The starting design was a 76-residue minibinder made of β-strands, a long loop and a C-terminal helix. Its target was a phage tail protein, or possibly one domain of it, and modeling could not place the binder on it reliably. All structures and outcomes here are model predictions rather than experimental results.

Target: MASLKDLIRKAQDIRHQDDVEIPEWVPGARFRVTGLPSGDWEAYQNSLTKMTRKDSADSIEMSVKSRKAEIVAKALRDQETGELVFPDLREGIAILSKRSAGIVGGLFDLCRHLSDDNKDFTVRVQEAEAGFGDGQS

Starting design: MSELIEVIDYTLKDGTKVKLYAKAYRDEKGKYWVESLYAEKNGELKYLGDVPFRQPTPNLEDQFFIYYRYFLAFLQ

Structure prediction before any mutation:
């Protein structure tokens, strides 16, 4: 009988959304957005904590955008091939950092939702009202 | 053609009722394509924001789960 540890190791609990269209970037292209593992989200949270001590408001804003761009670069795939749109992460961050904050932020939000969909709308609002937001405010 | 569809009834901590709407069209497969989100408070309909890209959804509530920060900005 397999242990619970072994069963967890083999679990397939990461979701994705197909049929994503971003006509401002590539009309007619269909993208896939996937969730990411908890390790990527912990790294994201840690990077935000480090930003608050020495940086200007403009430097913090650019750093936050770059961190969201990293998450999106890891999550965005060509639906037809299944391959990452940005297989080179550093290049993907550079490209995405020059795109609309609204579009990149929306893809980040979708990726977060696909990574953690167990909270309902009420819980998310209550957490934000209590000051436990994810640092995106 | 897009329509304004009521999606969520939400009650604030002070008891105020808010209605959340999506402007969306429904495709031939029954999936919704949301363009923008709204909230109605005290009889007043307020624009929250555009969905920044297009995706089909069978469940309009998911758009508010994904973009709940638009609603948080409205509350402030």
């Amino acid at each position: 009988m397999a242990s619970l540890k072994d069963l967890i190791r083999k679990a397939q609990d990461i979701r994705h959304q197909d049929d994503v269209e971003i006509p401002e970037w590539v009309p007619g292209a269909r993208f896939r957005v996937t969730g990411l593992p908890s390790g990527d989200w912990e790294a994201y949270q840690n990077s935000l904590t480090k930003m608050t001590r020495k940086d200007s408001a403009d430097s913090i804003e650019m750093s936050v955008k770059s961190r969201k761009a990293e998450i999106v670069a890891k999550a965005l795939r060509d639906q037809e091939t299944g391959e990452l749109v940005f297989p080179d992460l550093r290049e993907g961050i550079a490209i995405l950092s020059k795109r609309s904050a609204g579009i990149v932020g929306g893809l980040f939000d979708l990726c977060r939702h696909l990574s953690d969909d167990n909270k309902d709308f009420t819980v998310r609002v209550q957490e934000a009202e209590a000051g436990f937001g994810d640092g995106q405010s | 053609m897009s329509e304004l569809i009521e999606v969520i009834d939400y009650t604030l901590k002070d008891g105020t009722k808010v209605k959340l709407y999506a402007k969306a069209y429904r495709d031939e497969k029954g999936k919704y394509w949301v363009e923008s989100l709204y909230a109605e408070k005290n009889g007043e309909l307020k624009y929250l924001g555009d969905v920044p890209f297009r995706q089909p959804t069978p469940n309009l509530e998911d758009q508010f789960f994904i973009y709940y920060r638009y609603f948080l900005a409205f509350l402030q």

Each trial changed the best design so far and was compared with it. Changed positions always belong to the binder.

## Trial 1

With Y to Q at position 10 and R to K at position 54 swapped in, the design ended up a weaker predicted binder. The first change removed an aromatic ring from the first strand, and the second kept a positive charge in the long loop. Neither design had a dependable placement, so contacts could not explain the loss. The starting design was kept.

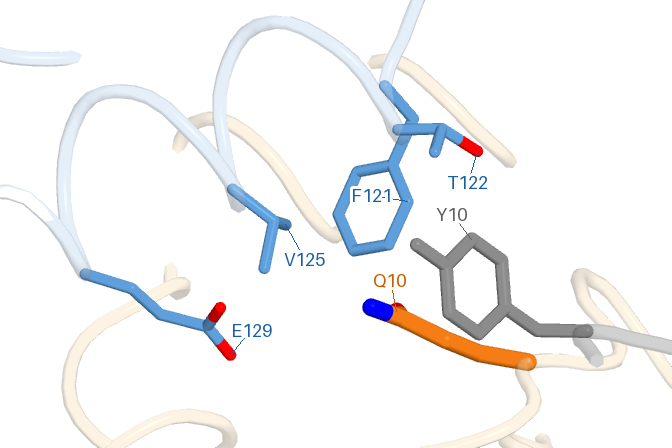
Y to Q at position 10, with the old side chain in gray, the new one in orange and target residues F121, T122, V125 and E129 in blue. Throughout, dashed lines are the polar contacts of just the one model drawn; the text goes by what most predictions agree on, which may be fewer bonds.

## Trial 2

L to I at position 20 and L to S at position 75: a worse binder, by prediction. The second strand gained a β-branched side chain, while the end of the helix traded a hydrophobic one for a small polar one. The binding position stayed uncertain, leaving no contacts to interpret, and both changes were dropped.

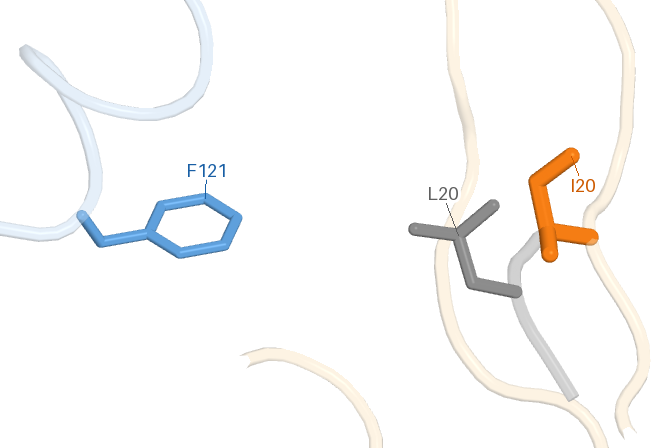
L to I at position 20, shown with target F121.

## Trial 3

Modeling suggested that, upon changing R to H at position 54, the binder lost affinity for the target. Histidine is shorter than arginine and mostly uncharged, but with the loop's placement unresolved, the cause was unclear. R54 stayed.

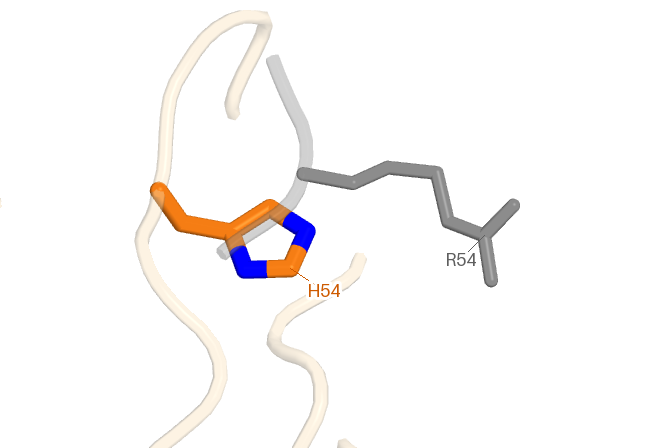
R to H at position 54, with the old binder laid onto the new pose and no target residue near enough to draw.

## Trial 4

Swapping L to Y at position 75 left the design binding much like the best design so far, as modeled. A larger, aromatic side chain at the end of the helix was tolerated, but the binder still did not settle on the target. L75 was retained.

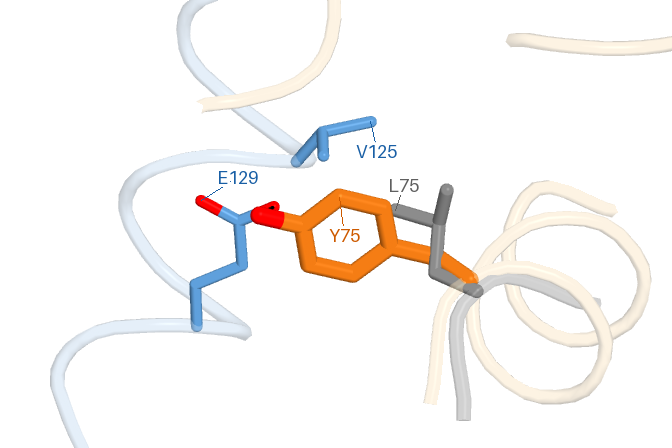
L to Y at position 75, shown with target V125 and E129.

## Trial 5

P to N at position 52: a worse predicted binder. Asparagine frees the loop backbone from proline's ring and adds a short polar side chain. No trustworthy interface emerged to explain the result, and the change was discarded.

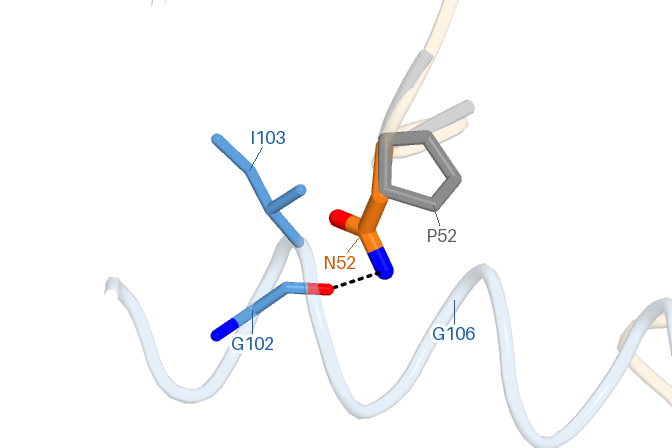
P to N at position 52, shown with target G102, I103 and G106.

## Trial 6

Four helix changes came together: F to Q at position 64, Y to Q at position 67, F to Y at position 71 and L to M at position 72. Modeling suggested that the binder lost affinity. Replacing two aromatic rings with amides may have removed useful packing surface, but the pose remained uncertain and no change could be singled out. None was kept.

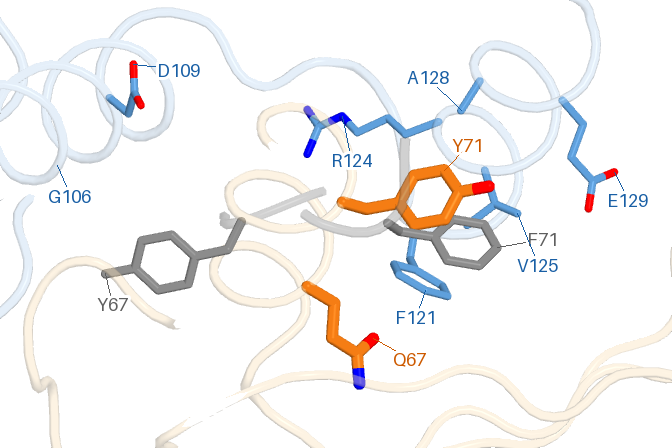
F to Y at position 71 and Y to Q at position 67, shown with target residues including D109, F121, R124 and V125.

## Trial 7

With R to A at position 54 swapped in, the design ended up a weaker binder in the prediction. Alanine removed both the charge and most of the side chain. Lysine, histidine and alanine had now all appeared here in poorer designs, though without a reliable pose to show why. The starting design remained the best design so far.

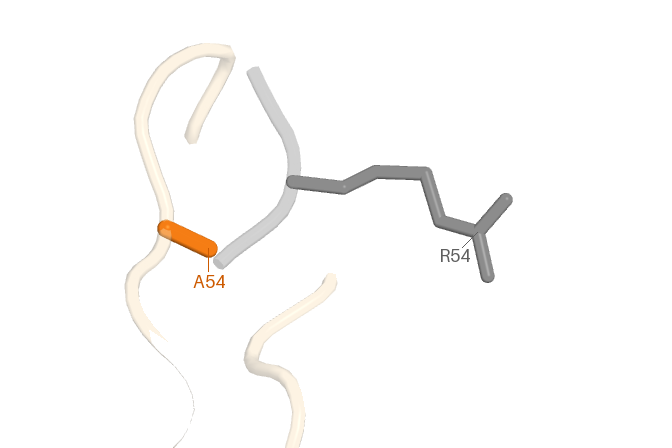
R to A at position 54, with the old binder laid onto the new pose and no target residue within drawing range.

## Trial 8

F to V at position 53 and R to P at position 69: a better binder, as computed. For the first time, the binder took up a well-defined position. In the long loop, V53 rested against G106 and L107 of a target helix, while P69 in the binder's helix only grazed target R112.

Glycine has no side chain, so G106 leaves a shallow hollow that may suit compact valine better than phenylalanine. Losing R69 could also have eased repulsion from target R112, although proline tends to disturb helices. The credit could not be divided, and both changes were carried forward.

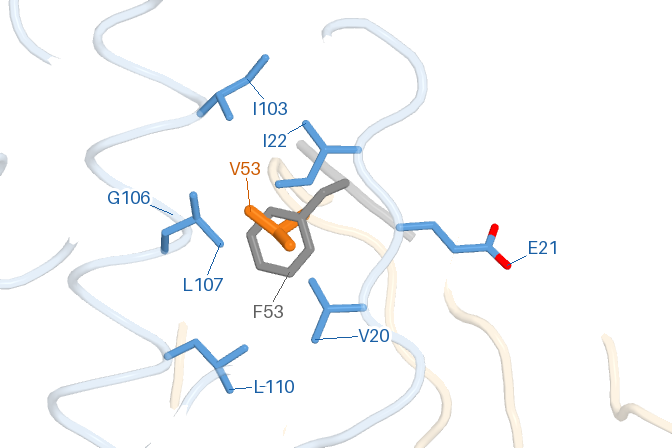
F to V at position 53, shown with target residues including I22, I103, G106, L107 and L110.

## Trial 9

Modeling suggested that, upon changing P to Q at position 52, the binder gained affinity. P52 had lain against target G106, whereas Q52 leaned on target I103 and hydrogen-bonded to target E24. Glutamine's length and neutral amide probably let it do both. The shorter asparagine had not helped, though it was tried before the binder had a defined pose.

The binder also shifted. V53 reached target I103, and F65 met target D109 and L110. In exchange, L20 left target F121, I66 left target D109, and the P56 backbone lost its hydrogen bond to target Q17. Q52 was carried forward.

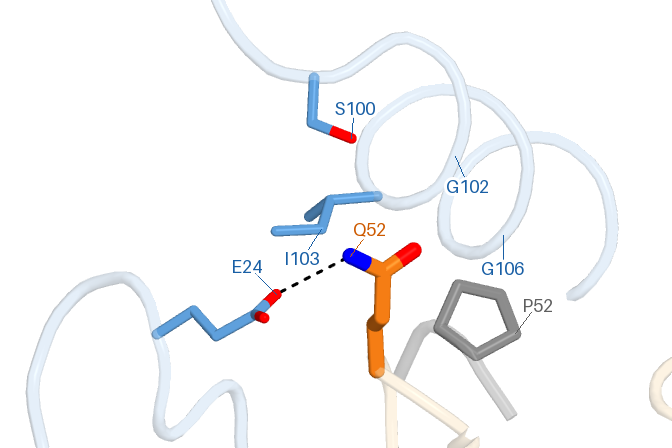
P to Q at position 52, shown with target E24, S100, G102, I103 and G106.

## Trial 10

Swapping V to A at position 53 left a far weaker predicted binder. V53 had been nestled against target I103, G106 and L107, and with alanine the binder could no longer be placed reliably. Given the earlier design with phenylalanine, this suggested a site that needs a medium-sized hydrophobic group, which alanine is too small to supply. V53 stayed.

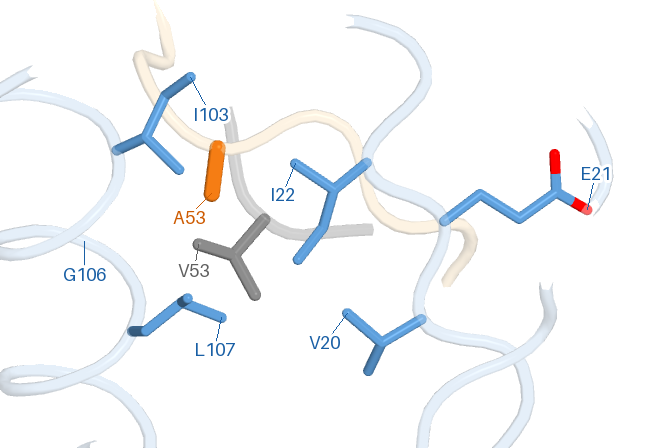
V to A at position 53, shown with target residues including I22, I103, G106 and L107.

## Trial 11

D to V at position 14 and F to Q at position 71: a worse binder, according to the model. Loop position 14 had no lasting contact with either side chain. In the helix, F71 had rested on target V125, but Q71 found no steady partner.

The pose moved, bringing I66 to target H113 and P69 to target R124, while W33 lost target D19 and F65 lost target D109 and L110. Removing a ring from a hydrophobic contact was a plausible cause, though it was not tested alone. Both changes were dropped.

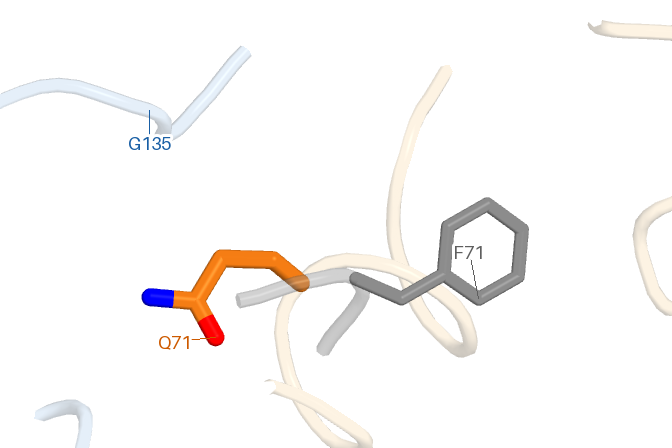
F to Q at position 71, with the old binder laid onto the new pose and target G135 drawn.

## Trial 12

Modeling suggested that, upon changing Y to H at position 10, the binder roughly retained its affinity. Like Y10, H10 lay against target V125, and it added a hydrogen bond to target E129. Meanwhile, binder Y68 lost its own contact with V125, perhaps offsetting the gain. Another polar ring was evidently acceptable on this strand, but Y10 was kept.

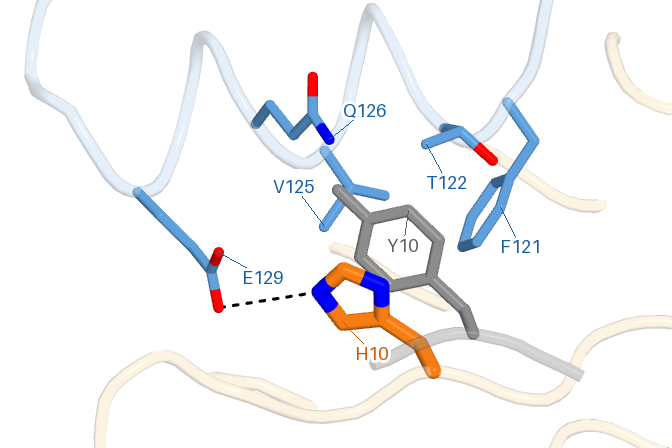
Y to H at position 10, shown with target F121, T122, V125, Q126 and E129.

## Trial 13

With Q to E at position 52 swapped in, the design ended up a far weaker binder in the model. Q52 had hydrogen-bonded to target E24 and touched target I103, whereas E52 only met target G102. Elsewhere, R54 picked up target P23, but W33 lost target D19 and Y68 lost target V125.

Glutamate has nearly the shape of glutamine, but its carboxylate cannot donate a hydrogen bond and would be expected to repel E24. Charge was therefore the likely problem, and Q52 stayed.

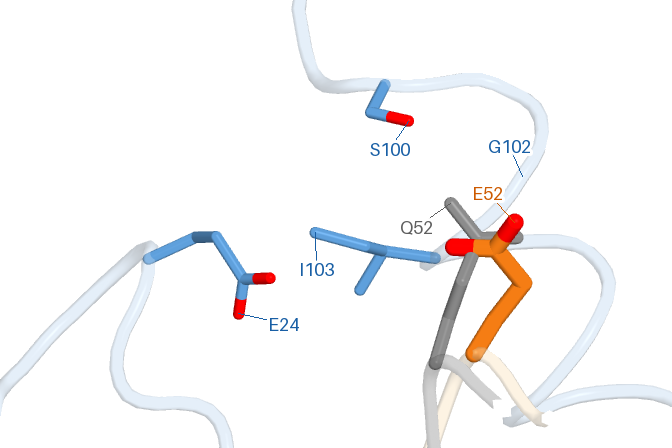
Q to E at position 52, shown with target E24, S100, G102 and I103.

## Trial 14

P to Q at position 56, D to T at position 62, F to L at position 71 and L to K at position 72: a far worse predicted binder. Beforehand, P56 in the loop had touched target D19. Along the helix, D62 had brushed target H113, F71 had lain on target V125, and L72 on target A128.

The variant lost its defined pose. A looser loop, a missing ring or a charge at a hydrophobic contact could each have contributed. All four changes were discarded.

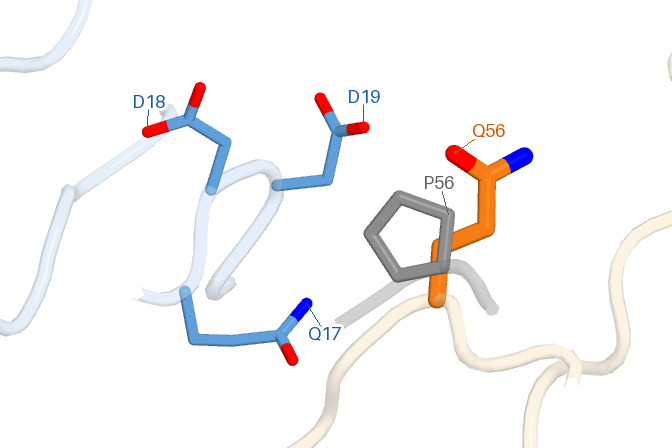
P to Q at position 56, shown with target Q17, D18 and D19.

## Trial 15

Modeling suggested that, upon changing I to V at position 66, the binder gained affinity. Neither side chain touched the target consistently, and the only new contact was between Q52 and target G102. Trimming one carbon may have let the helix sit more comfortably, but the contacts did not really explain the gain. V66 was carried forward.

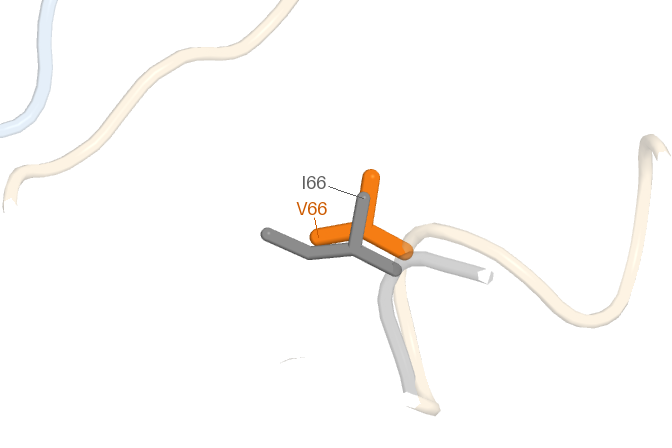
I to V at position 66, with no target residue close enough to be drawn.

## Trial 16

This trial swapped in Q to M at position 52, V to Y at position 53, F to D at position 64 and F to M at position 65. The design ended up a far weaker predicted binder, with no dependable placement.

In the loop, Q52 had bonded to target E24 and touched G102 and I103, while V53 had covered target I103, G106 and L107. In the helix, F64 had met target F121, and F65 target L110 and H113. Methionine lacks glutamine's hydrogen-bond donor, tyrosine may crowd the valine site, and aspartate is a poor partner for a phenyl ring. The effects could not be separated, and nothing was kept.

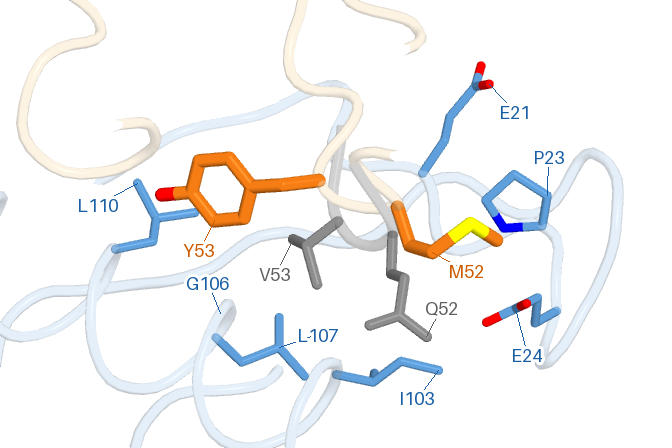
V to Y at position 53 and Q to M at position 52, with the variant laid onto the earlier design's pose and target residues including E24, I103, G106 and L107 drawn.

## Trial 17

Y to F at position 10: a far worse binder, by prediction. In the best design so far, Y10 lay on target V125 and hydrogen-bonded to target E129. F10 touched both but had no hydroxyl to make the bond. Binder K13 also lost its backbone hydrogen bond and packing with E129, and F71 came away from target F121.

Since histidine had been tolerated and glutamine had appeared in a poorer design, this position seemed to need both a ring and a hydrogen-bond donor. Y10 stayed.

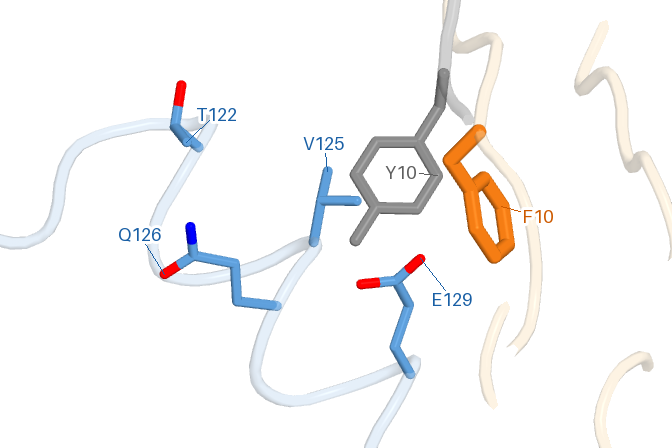
Y to F at position 10, shown with target T122, V125, Q126 and E129.

## Trial 18

The changes were D to N at position 9, Q to F at position 55, E to K at position 61 and F to D at position 65. Modeling suggested that the binder gained affinity. Position 9 on the first strand and position 61 in the helix made no steady contact before or after. In the loop, F55 kept glutamine's contacts with target Q17 and V20 and also reached target L110.

F65 had rested on target L110 and H113. D65 instead formed salt bridges with target R112 and R124, a hydrogen bond to H113 and a backbone hydrogen bond to R112. Plausibly, F55 took over the hydrophobic job at L110 while aspartate matched the basic patch, though no change was isolated.

Elsewhere, L20 regained target F121, the P56 backbone bonded to target Q17 again, and V66 met target D109. Q52 lost target G102, and F71 lost target V125. All four changes were carried forward.

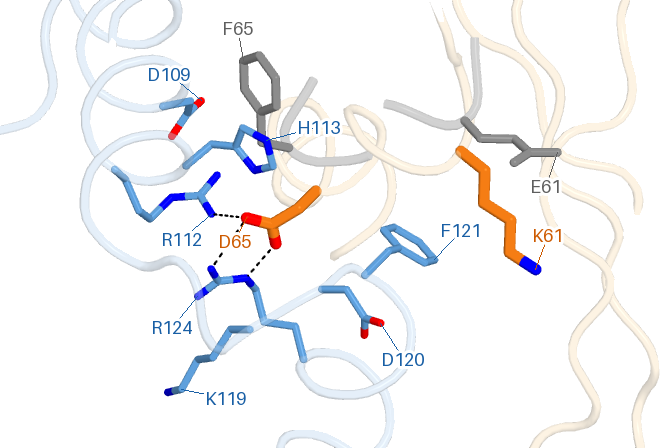
F to D at position 65 and E to K at position 61, shown with target residues including D109, R112, H113, F121 and R124.

## Trial 19

Swapping D to E at position 62 left predicted binding about the same as in the best design so far. Both acidic side chains only skimmed target H113 from the helix. D65 lost its salt bridge to target R112 and L75 lost target V125, suggesting that neither contact was essential. D62 was retained.

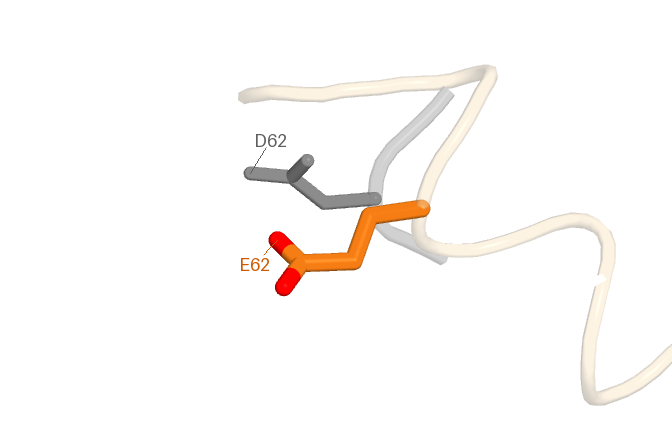
D to E at position 62, with no target residue near enough to be shown.

## The final design

The best design overall came from trial 18, carrying N9, Q52, V53, F55, K61, D65, V66 and P69 in place of the starting residues. It was predicted to bind far better than the starting design, with a confidently modeled interface.

Final design: MSELIEVINYTLKDGTKVKLYAKAYRDEKGKYWVESLYAEKNGELKYLGDVQVRFPTPNLKDQFDVYYPYFLAFLQ

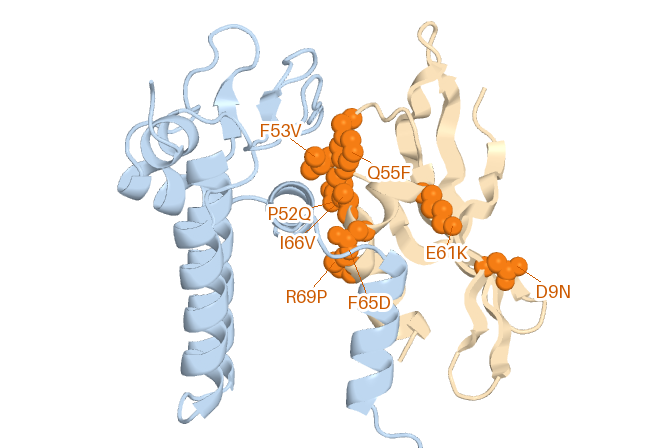
The whole final complex, with the target in pale blue, the binder in pale orange and side chains that differ from the start as orange spheres.

## What the target wants

The predictions favored a compact hydrophobic side chain at binder position 53, against target I103, G106 and L107, and a neutral hydrogen-bond donor at position 52, reaching target E24. The rest of that loop extended the interface: the R54 backbone paired with that of target E21, F55 covered target V20 and L110, and the P56 backbone bonded to target Q17.

At position 10, they favored a ring that can donate a hydrogen bond to target E129, with the K13 backbone bonding to the same residue. Hydrophobic side chains surrounded target F121 (binder I8, L20, F64, Y68 and F71) and V125 (binder Y10, Y68 and L75). In the helix, valine was preferred to isoleucine at position 66. An acidic residue at position 65 suited target R112, H113 and R124, although D65 and F55 were only tested within a group of changes.

The clearest things to avoid, by these predictions, were alanine at position 53, a negative charge at position 52 and a ring without a donor at position 10. Combined changes gave more tentative warnings against bulky rings at position 53 and against removing the aromatic side chains at positions 64 and 71.